The target is the CRISPR-associated ring nuclease Crn3/Csx3, or possibly one domain of it, and the binder is a 125-residue nanobody. All structures and binding outcomes here are computational predictions, not assay results.

Target sequence: MDKKFVWYRIGADIILAPAAPLPELPEIPRGALVIIEGRAPVWRYGMAFHRLHGLASAVAVYDPRLGAVVVASHTAEYCEGDILDVAPPEDDAK

Starting nanobody: QVQLQESGGGLVQAGGSLRLSCAASGRTSDIYKMGWFRQAPGKEREFVATIGFIGGNTYYTDSVKGRFTISRDNAKNTVYLQMNSLKPDDTAVYYCAASDEPGITRFEPEYFDYWGQGTQVTVSS

Folding the sequences together gives this model.
């Protein structure tokens, strides 16, 4: 009821250059934990995290081997290093 | 409301393999994760492995990484622990455990609500 997971999918089949834009931010409801996911270079993750600063209640990064790892939190519910057992949503459009 | 039943324990020589099973019955729709703990004589019960039921994510204590594999049968409420390259230090009673609390993955025994009776694993030199 209170918390929602929002996925920010930053992966791309081809990344042409570091100047290539990140995807538009999804809607981020109040209190949401945003989970960054996708096959992408480390610097793209850094840019995604920076863009989310101040917008989400907490930010996590999805690691297929671990789940979602919390990397920043503004709420007592989550701490850095917490692991959530979640799976990325399946693509609706296929 | 959930009952857990372990099986598959026994005596094996060092370097050998065993596969433990844990069958869950009762209100199994309430289970969000299952795992394995072990307790050697005179020691505290320690975490071995867990598998989450939402994402299927697995976690292992360092001493068993690469040797043990936890898995789940999608059609059954059964979790397995494949134990390879067994060492005498793996000798313990192995307990199956389950949690009905979704959320942050925890590895401490107090976060697991249901426990089996345990199965003995003995690894001889």

The site comprises the target's Gly81–Leu84 strand, the loops on either side of it, and nearby residues around Phe5 and Leu66. Initially, the nanobody's CDR2 loop hydrogen-bonds to target Asp85 and lies against Leu66, while CDR3 meets Tyr78 and Asp82–Leu84. Numbering is sequential along each chain and follows no antibody scheme. Each trial mutates the baseline, the best nanobody so far.

In the first trial, G52P+F53L+G55Y+Y59S seems to diminish predicted affinity. All four mutations lie in CDR2, where the backbones of Phe53 and Gly55 bond to target Asp85 and Tyr59 rests against target Leu66. The variant has no reliable pose. Replacing two glycines may restrict the loop's shape, but no single cause can be isolated.

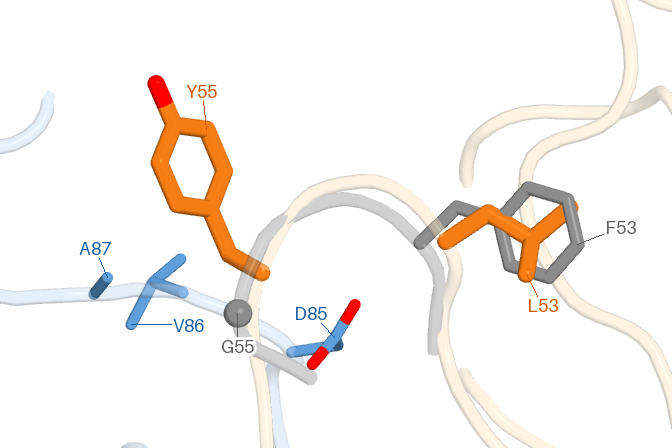
G55Y and F53L, overlaid on the baseline pose near target Asp85, Val86 and Ala87, with old side chains gray, new ones orange and target residues blue. Each close-up shows one of several predicted models, with close polar atoms joined by dashes; the text goes by what most predictions agree on, which may be fewer bonds.

With Y32L+F53Y+I54F+R106N, the nanobody is predicted to be a looser binder than the baseline. Binder Phe53 and Ile54 normally offer backbone hydrogen bonds to target Asp85, while Tyr32 in CDR1 and Arg106 in CDR3 only graze the target. The new contacts cannot be established, so crowding by the larger Phe54 is only a possibility.

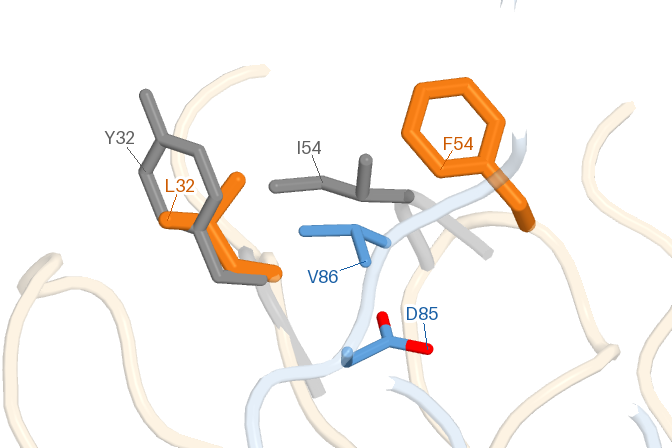
I54F and Y32L, overlaid on the baseline pose beside target Asp85 and Val86.

Carrying G103I, the nanobody is expected to bind more readily. Gly103 in CDR3 makes only glancing contact, whereas isoleucine packs against target Tyr78, Asp82 and Leu84, plausibly burying more nonpolar surface. The pose shifts: binder Ile104 gives up Tyr78 and Asp82, Pro102 reaches target Phe5, and Asn57 gains hydrogen bonds to target Leu66 and Asp85. G103I enters the baseline.

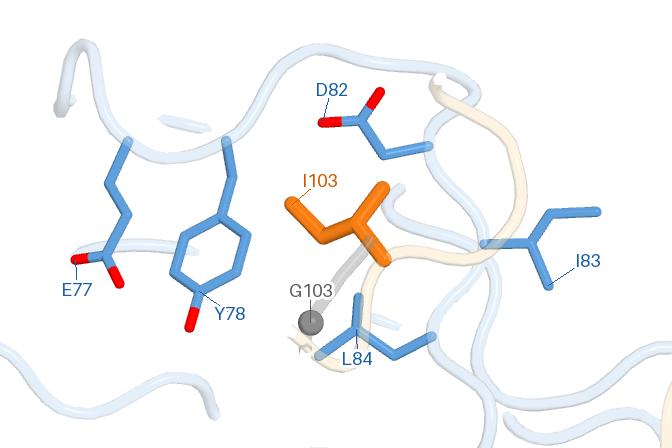
G103I beside target Tyr78, Asp82 and Leu84.

I31L+I54T+P102E seems to diminish predicted affinity sharply. In the baseline, binder Pro102 lies against target Lys3, Phe5 and Leu84 and pairs its backbone with Asp85. Binder Ile54 touches target Val86, and Ile31 has no steady contact. The variant makes two interface residues more polar, but without a dependable pose the loss cannot be assigned to any one mutation.

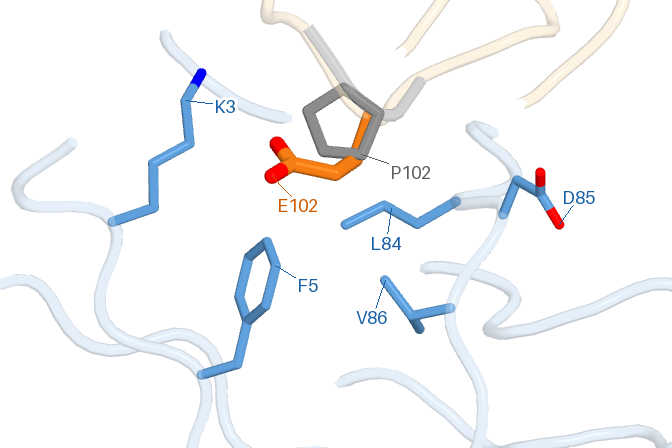
P102E near target Lys3, Phe5, Leu84 and Asp85.

The next trial evaluates F53Y+T105S+R106G, and the result is modelled as a far looser binder. Binder Arg106 by now forms a salt bridge with target Asp82 and a hydrogen bond to the Glu77 backbone, neither of which a glycine side chain can replace. Serine also lacks the methyl group of Thr105, which lies against target Ile83. These losses may contribute, although the variant's placement is uncertain.

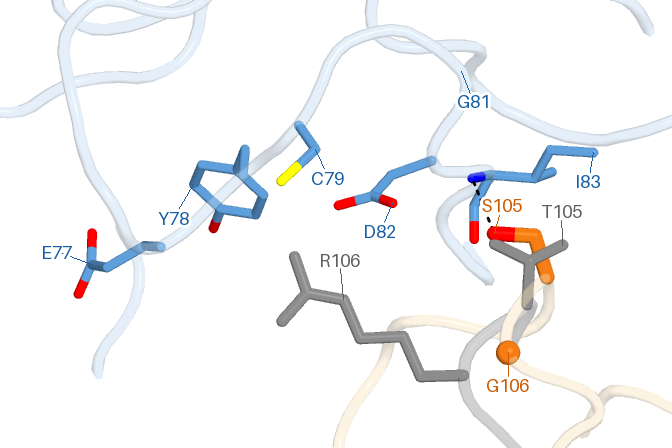
T105S and R106G near target Glu77, Asp82 and Ile83.

With G55L+N57L+E108G+F112Y, the nanobody is expected to bind more readily. Binder Leu55 keeps the backbone bond to target Asp85 and adds packing across Asp85, Val86 and Ala87. Binder Leu57 trades asparagine's side-chain hydrogen bonds for packing on target Leu66 and Asp85. Positions 108 and 112 have no steady contact before or after, so the leucines are the likelier source of the gain, though neither is tested alone. All four mutations are carried forward.

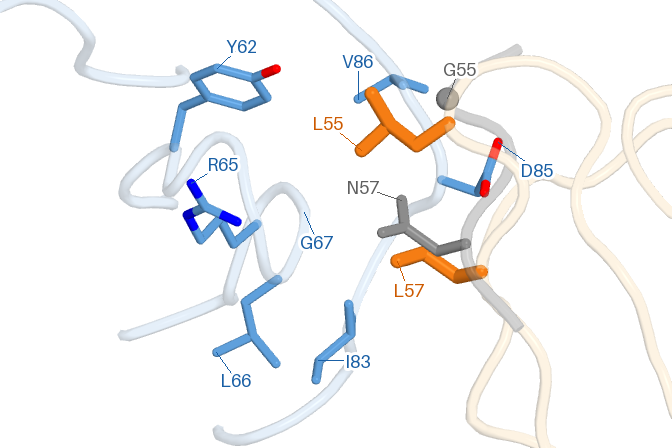
N57L and G55L near target Leu66, Asp85 and Val86.

G56N+I104L+R106H seems to diminish computed affinity greatly. Binder Asn56 loses glycine's backbone bond to target Asp85, and Leu57 loses its hold on the same residue. Binder Leu104 keeps its backbone pairing with target Ile83 but packs on Asp85 instead. Histidine, shorter than arginine and mostly neutral, only brushes target Glu77 and Asp82. A new bond from binder Thr105 to Asp82 apparently does not compensate.

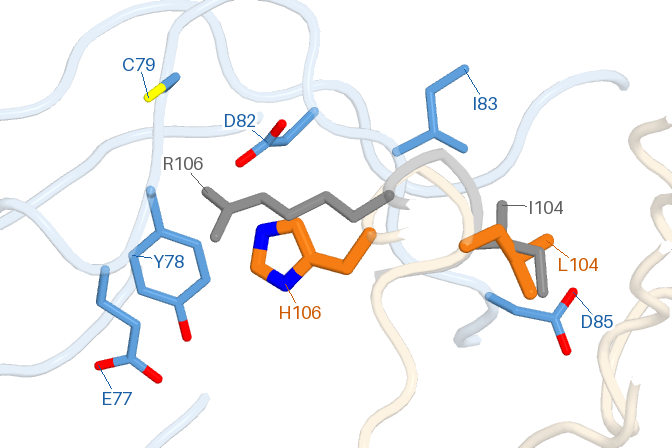
R106H and I104L near target Glu77, Asp82, Ile83 and Asp85.

Y32F, evaluated alone, gives a binder predicted to be about as tight as the baseline. Neither ring at this CDR1 position contacts the target steadily, which suggests that the hydroxyl is dispensable. The baseline keeps tyrosine.

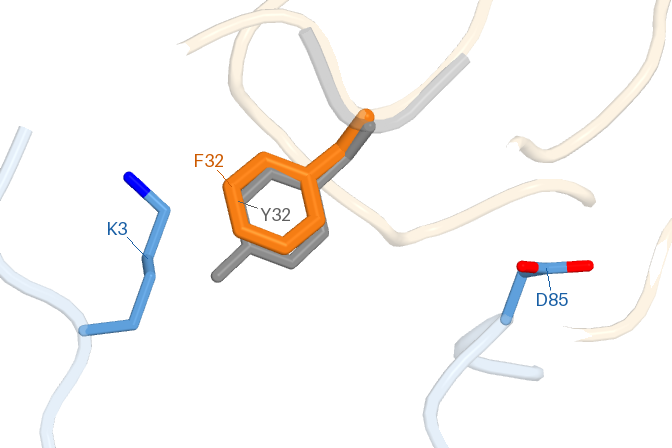
Y32F with target Lys3 and Asp85.

Carrying Y32W+G52F+L55F+Y59V, the nanobody is expected to bind far less readily. Binder Gly52 sits at the margin of target Asp85, Leu55 covers Asp85–Ala87, and Tyr59 now only skims target Ile83. Aromatic rings at 52 and 55 could crowd this part of CDR2, but no trustworthy complex emerges to confirm it.

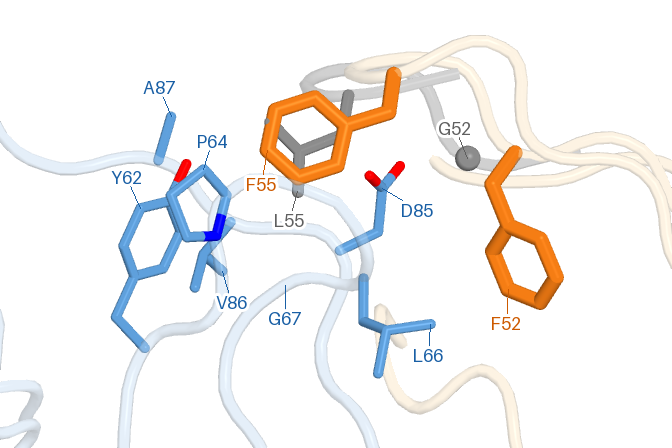
L55F and G52F near target Leu66, Asp85, Val86 and Ala87.

G52R+F53K+L55R+G56Q seems to diminish predicted affinity severely. Positive charge might appear to suit target Asp85, but CDR2 holds that residue through the backbones of Phe53, Leu55 and Gly56. Long side chains may disturb this arrangement, and the variant finds no credible pose.

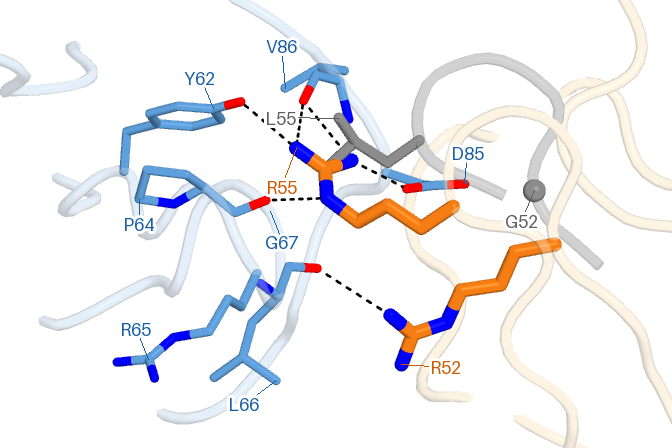
L55R and G52R near target Leu66, Asp85 and Val86.

Y32V yields a binder modelled as roughly as tight as the baseline. Valine makes faint contact with target Asp85, where tyrosine has no steady contact. Binder Gly56 and Leu57 lose their backbone bonds to Asp85 without evident cost, suggesting that these bonds are not essential. The mutation is not retained.

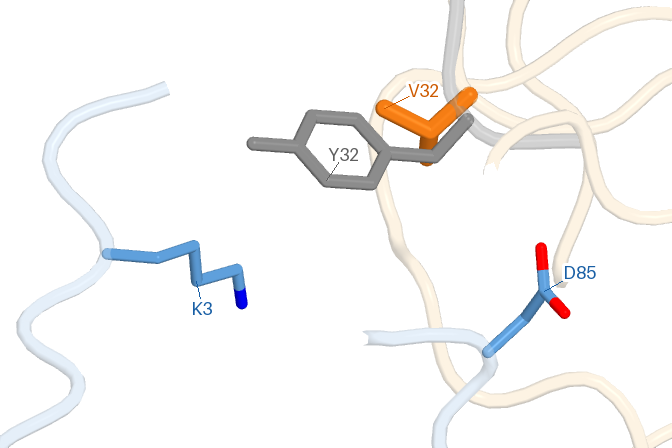
Y32V with target Lys3 and Asp85.

With G52V alone, the nanobody is expected to bind far less readily. Binder Gly52 has minimal contact with target Asp85, yet valine here leaves the complex without a reliable pose. Glycine probably supplies space or a backbone conformation that CDR2 needs, which could also account for the earlier losses involving this position.

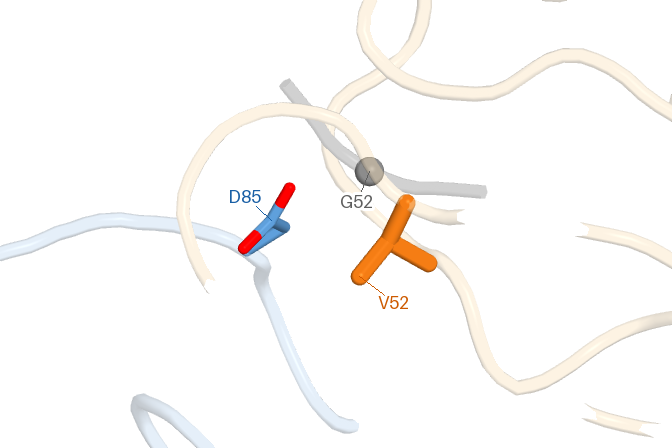
G52V beside target Asp85.

G52E+Y59K+P102N seems to diminish computed affinity markedly. Glutamate replaces binder Gly52, putting a like charge near target Asp85. Asparagine replaces Pro102, which packs on target Phe5, Leu84 and Val86, and lysine replaces the peripheral Tyr59. The pose is unresolved, and losing Gly52 may suffice to explain the result.

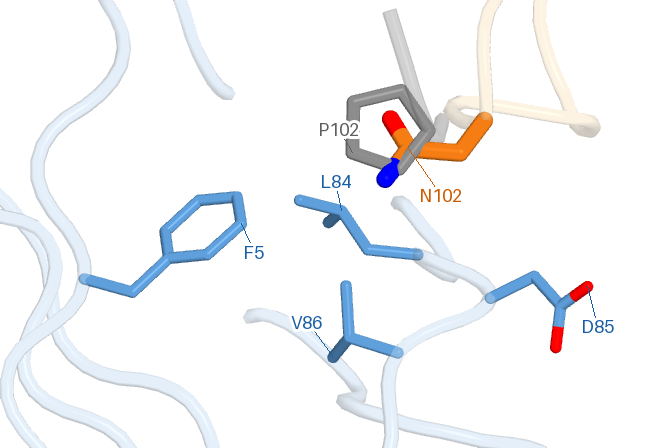
P102N near target Phe5, Leu84, Asp85 and Val86.

F53L+G56A+D100F produces a binder predicted to be about as tight as the baseline. Binder Leu53 and Ala56 both preserve their backbone bonds to target Asp85, consistent with some side-chain freedom at these positions. In CDR3, Phe100 loses aspartate's marginal contact with target Met1, while Tyr32 in CDR1 gains packing on target Val86. The baseline is unchanged.

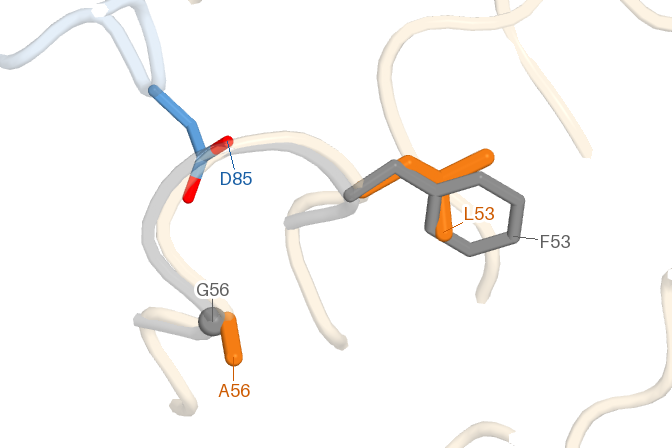
G56A and F53L beside target Asp85.

Carrying G52L+L55I+G56L, the nanobody is expected to bind much less readily. Both CDR2 glycines near target Asp85 acquire bulky side chains, and the residue covering target Val86 and Ala87 now branches closer to its backbone. No convincing placement results. Replacement of Gly52 is again a likely cause, so the effects of the other mutations remain unclear.

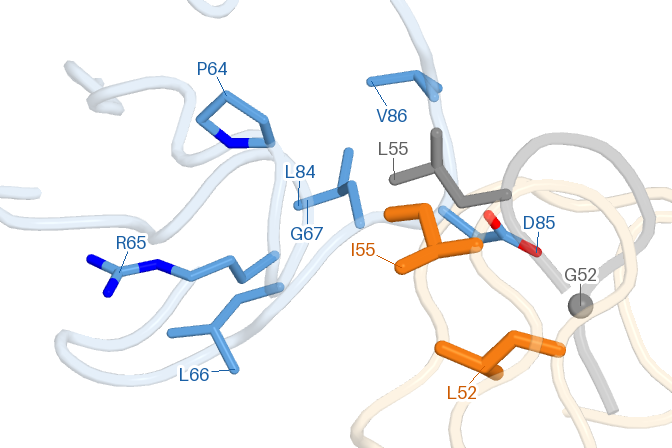
L55I and G52L near target Leu66, Asp85 and Val86.

Y32H+G52D+L55K+I104P seems to diminish predicted affinity steeply. Besides replacing Gly52 and charging position 55, it puts proline where binder Ile104 pairs its backbone with target Ile83. Proline lacks an amide hydrogen and may disrupt that pairing, although the pose is too uncertain to show this.

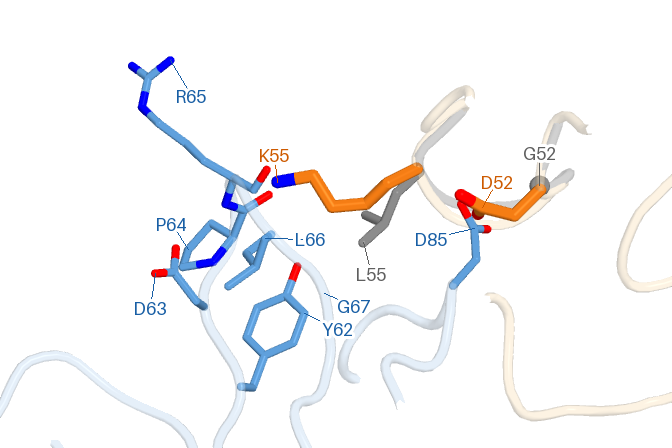
L55K and G52D, overlaid on the baseline pose near target Tyr62, Leu66 and Asp85.

Y32S+I54T+P102E gives a binder predicted to be tighter than the baseline, and is adopted. Binder Thr54 retains isoleucine's contacts with target Asp85–Ala87 and adds a hydrogen bond to the Asp85 backbone. Binder Glu102 preserves proline's packing and backbone pairing while forming a salt bridge with target Lys4. Ser32 only grazes Asp85, and binder Gly56 loses its bond there. A close approach of like charges, binder Glu101 and target Glu77, also disappears. I54T and P102E fare poorly alongside I31L on an earlier baseline, so their value appears to depend on the surrounding sequence.

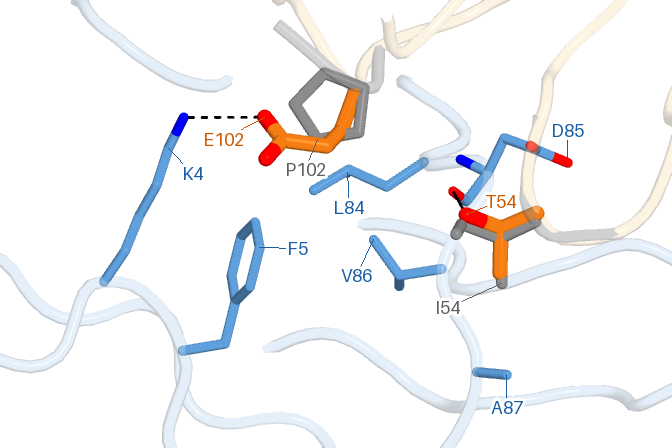
P102E and I54T near target Lys4, Phe5, Asp85 and Val86.

This last variant is the best overall, with a confidently modelled interface and far stronger predicted binding than the start. It carries Y32S+I54T+G55L+N57L+P102E+G103I+E108G+F112Y.

Final nanobody: QVQLQESGGGLVQAGGSLRLSCAASGRTSDISKMGWFRQAPGKEREFVATIGFTLGLTYYTDSVKGRFTISRDNAKNTVYLQMNSLKPDDTAVYYCAASDEEIITRFGPEYYDYWGQGTQVTVSS

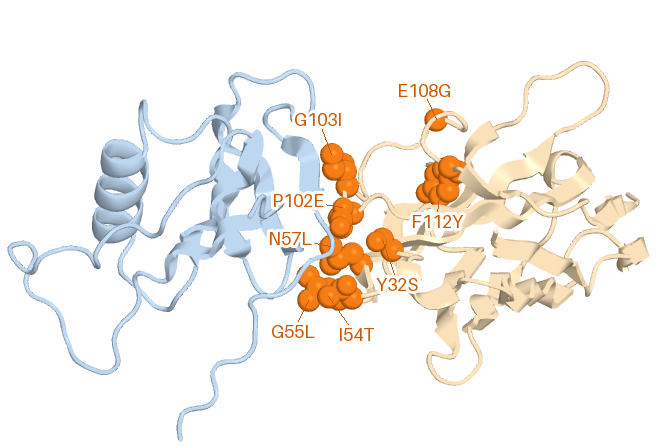
The final complex, with the target pale blue, the binder pale orange and side chains that differ from the start as orange spheres.

The predictions favor a binder that holds target Asp85 through the backbones of residues 53–55 and 102, and target Ile83 through Ile104 and Thr105. Around these hydrogen bonds, they favor aliphatic side chains: binder Ile103 against target Tyr78 and Leu84, Leu55 against Val86, and Leu57 against Leu66. In the final context, a small hydroxyl-bearing residue suits binder position 54, an acidic one at 102 pairs with target Lys4, and arginine at 106 pairs with target Asp82.

Binder position 32 tolerates several side chains, and leucine at 53 and alanine at 56 are accepted. The clearest change to avoid is replacement of Gly52, since every variant lacking it is predicted to bind less well. Larger residues at 56, charged or aromatic residues at 55, and substitutions at 104–106 also accompany predicted losses, although they are tested only in combination.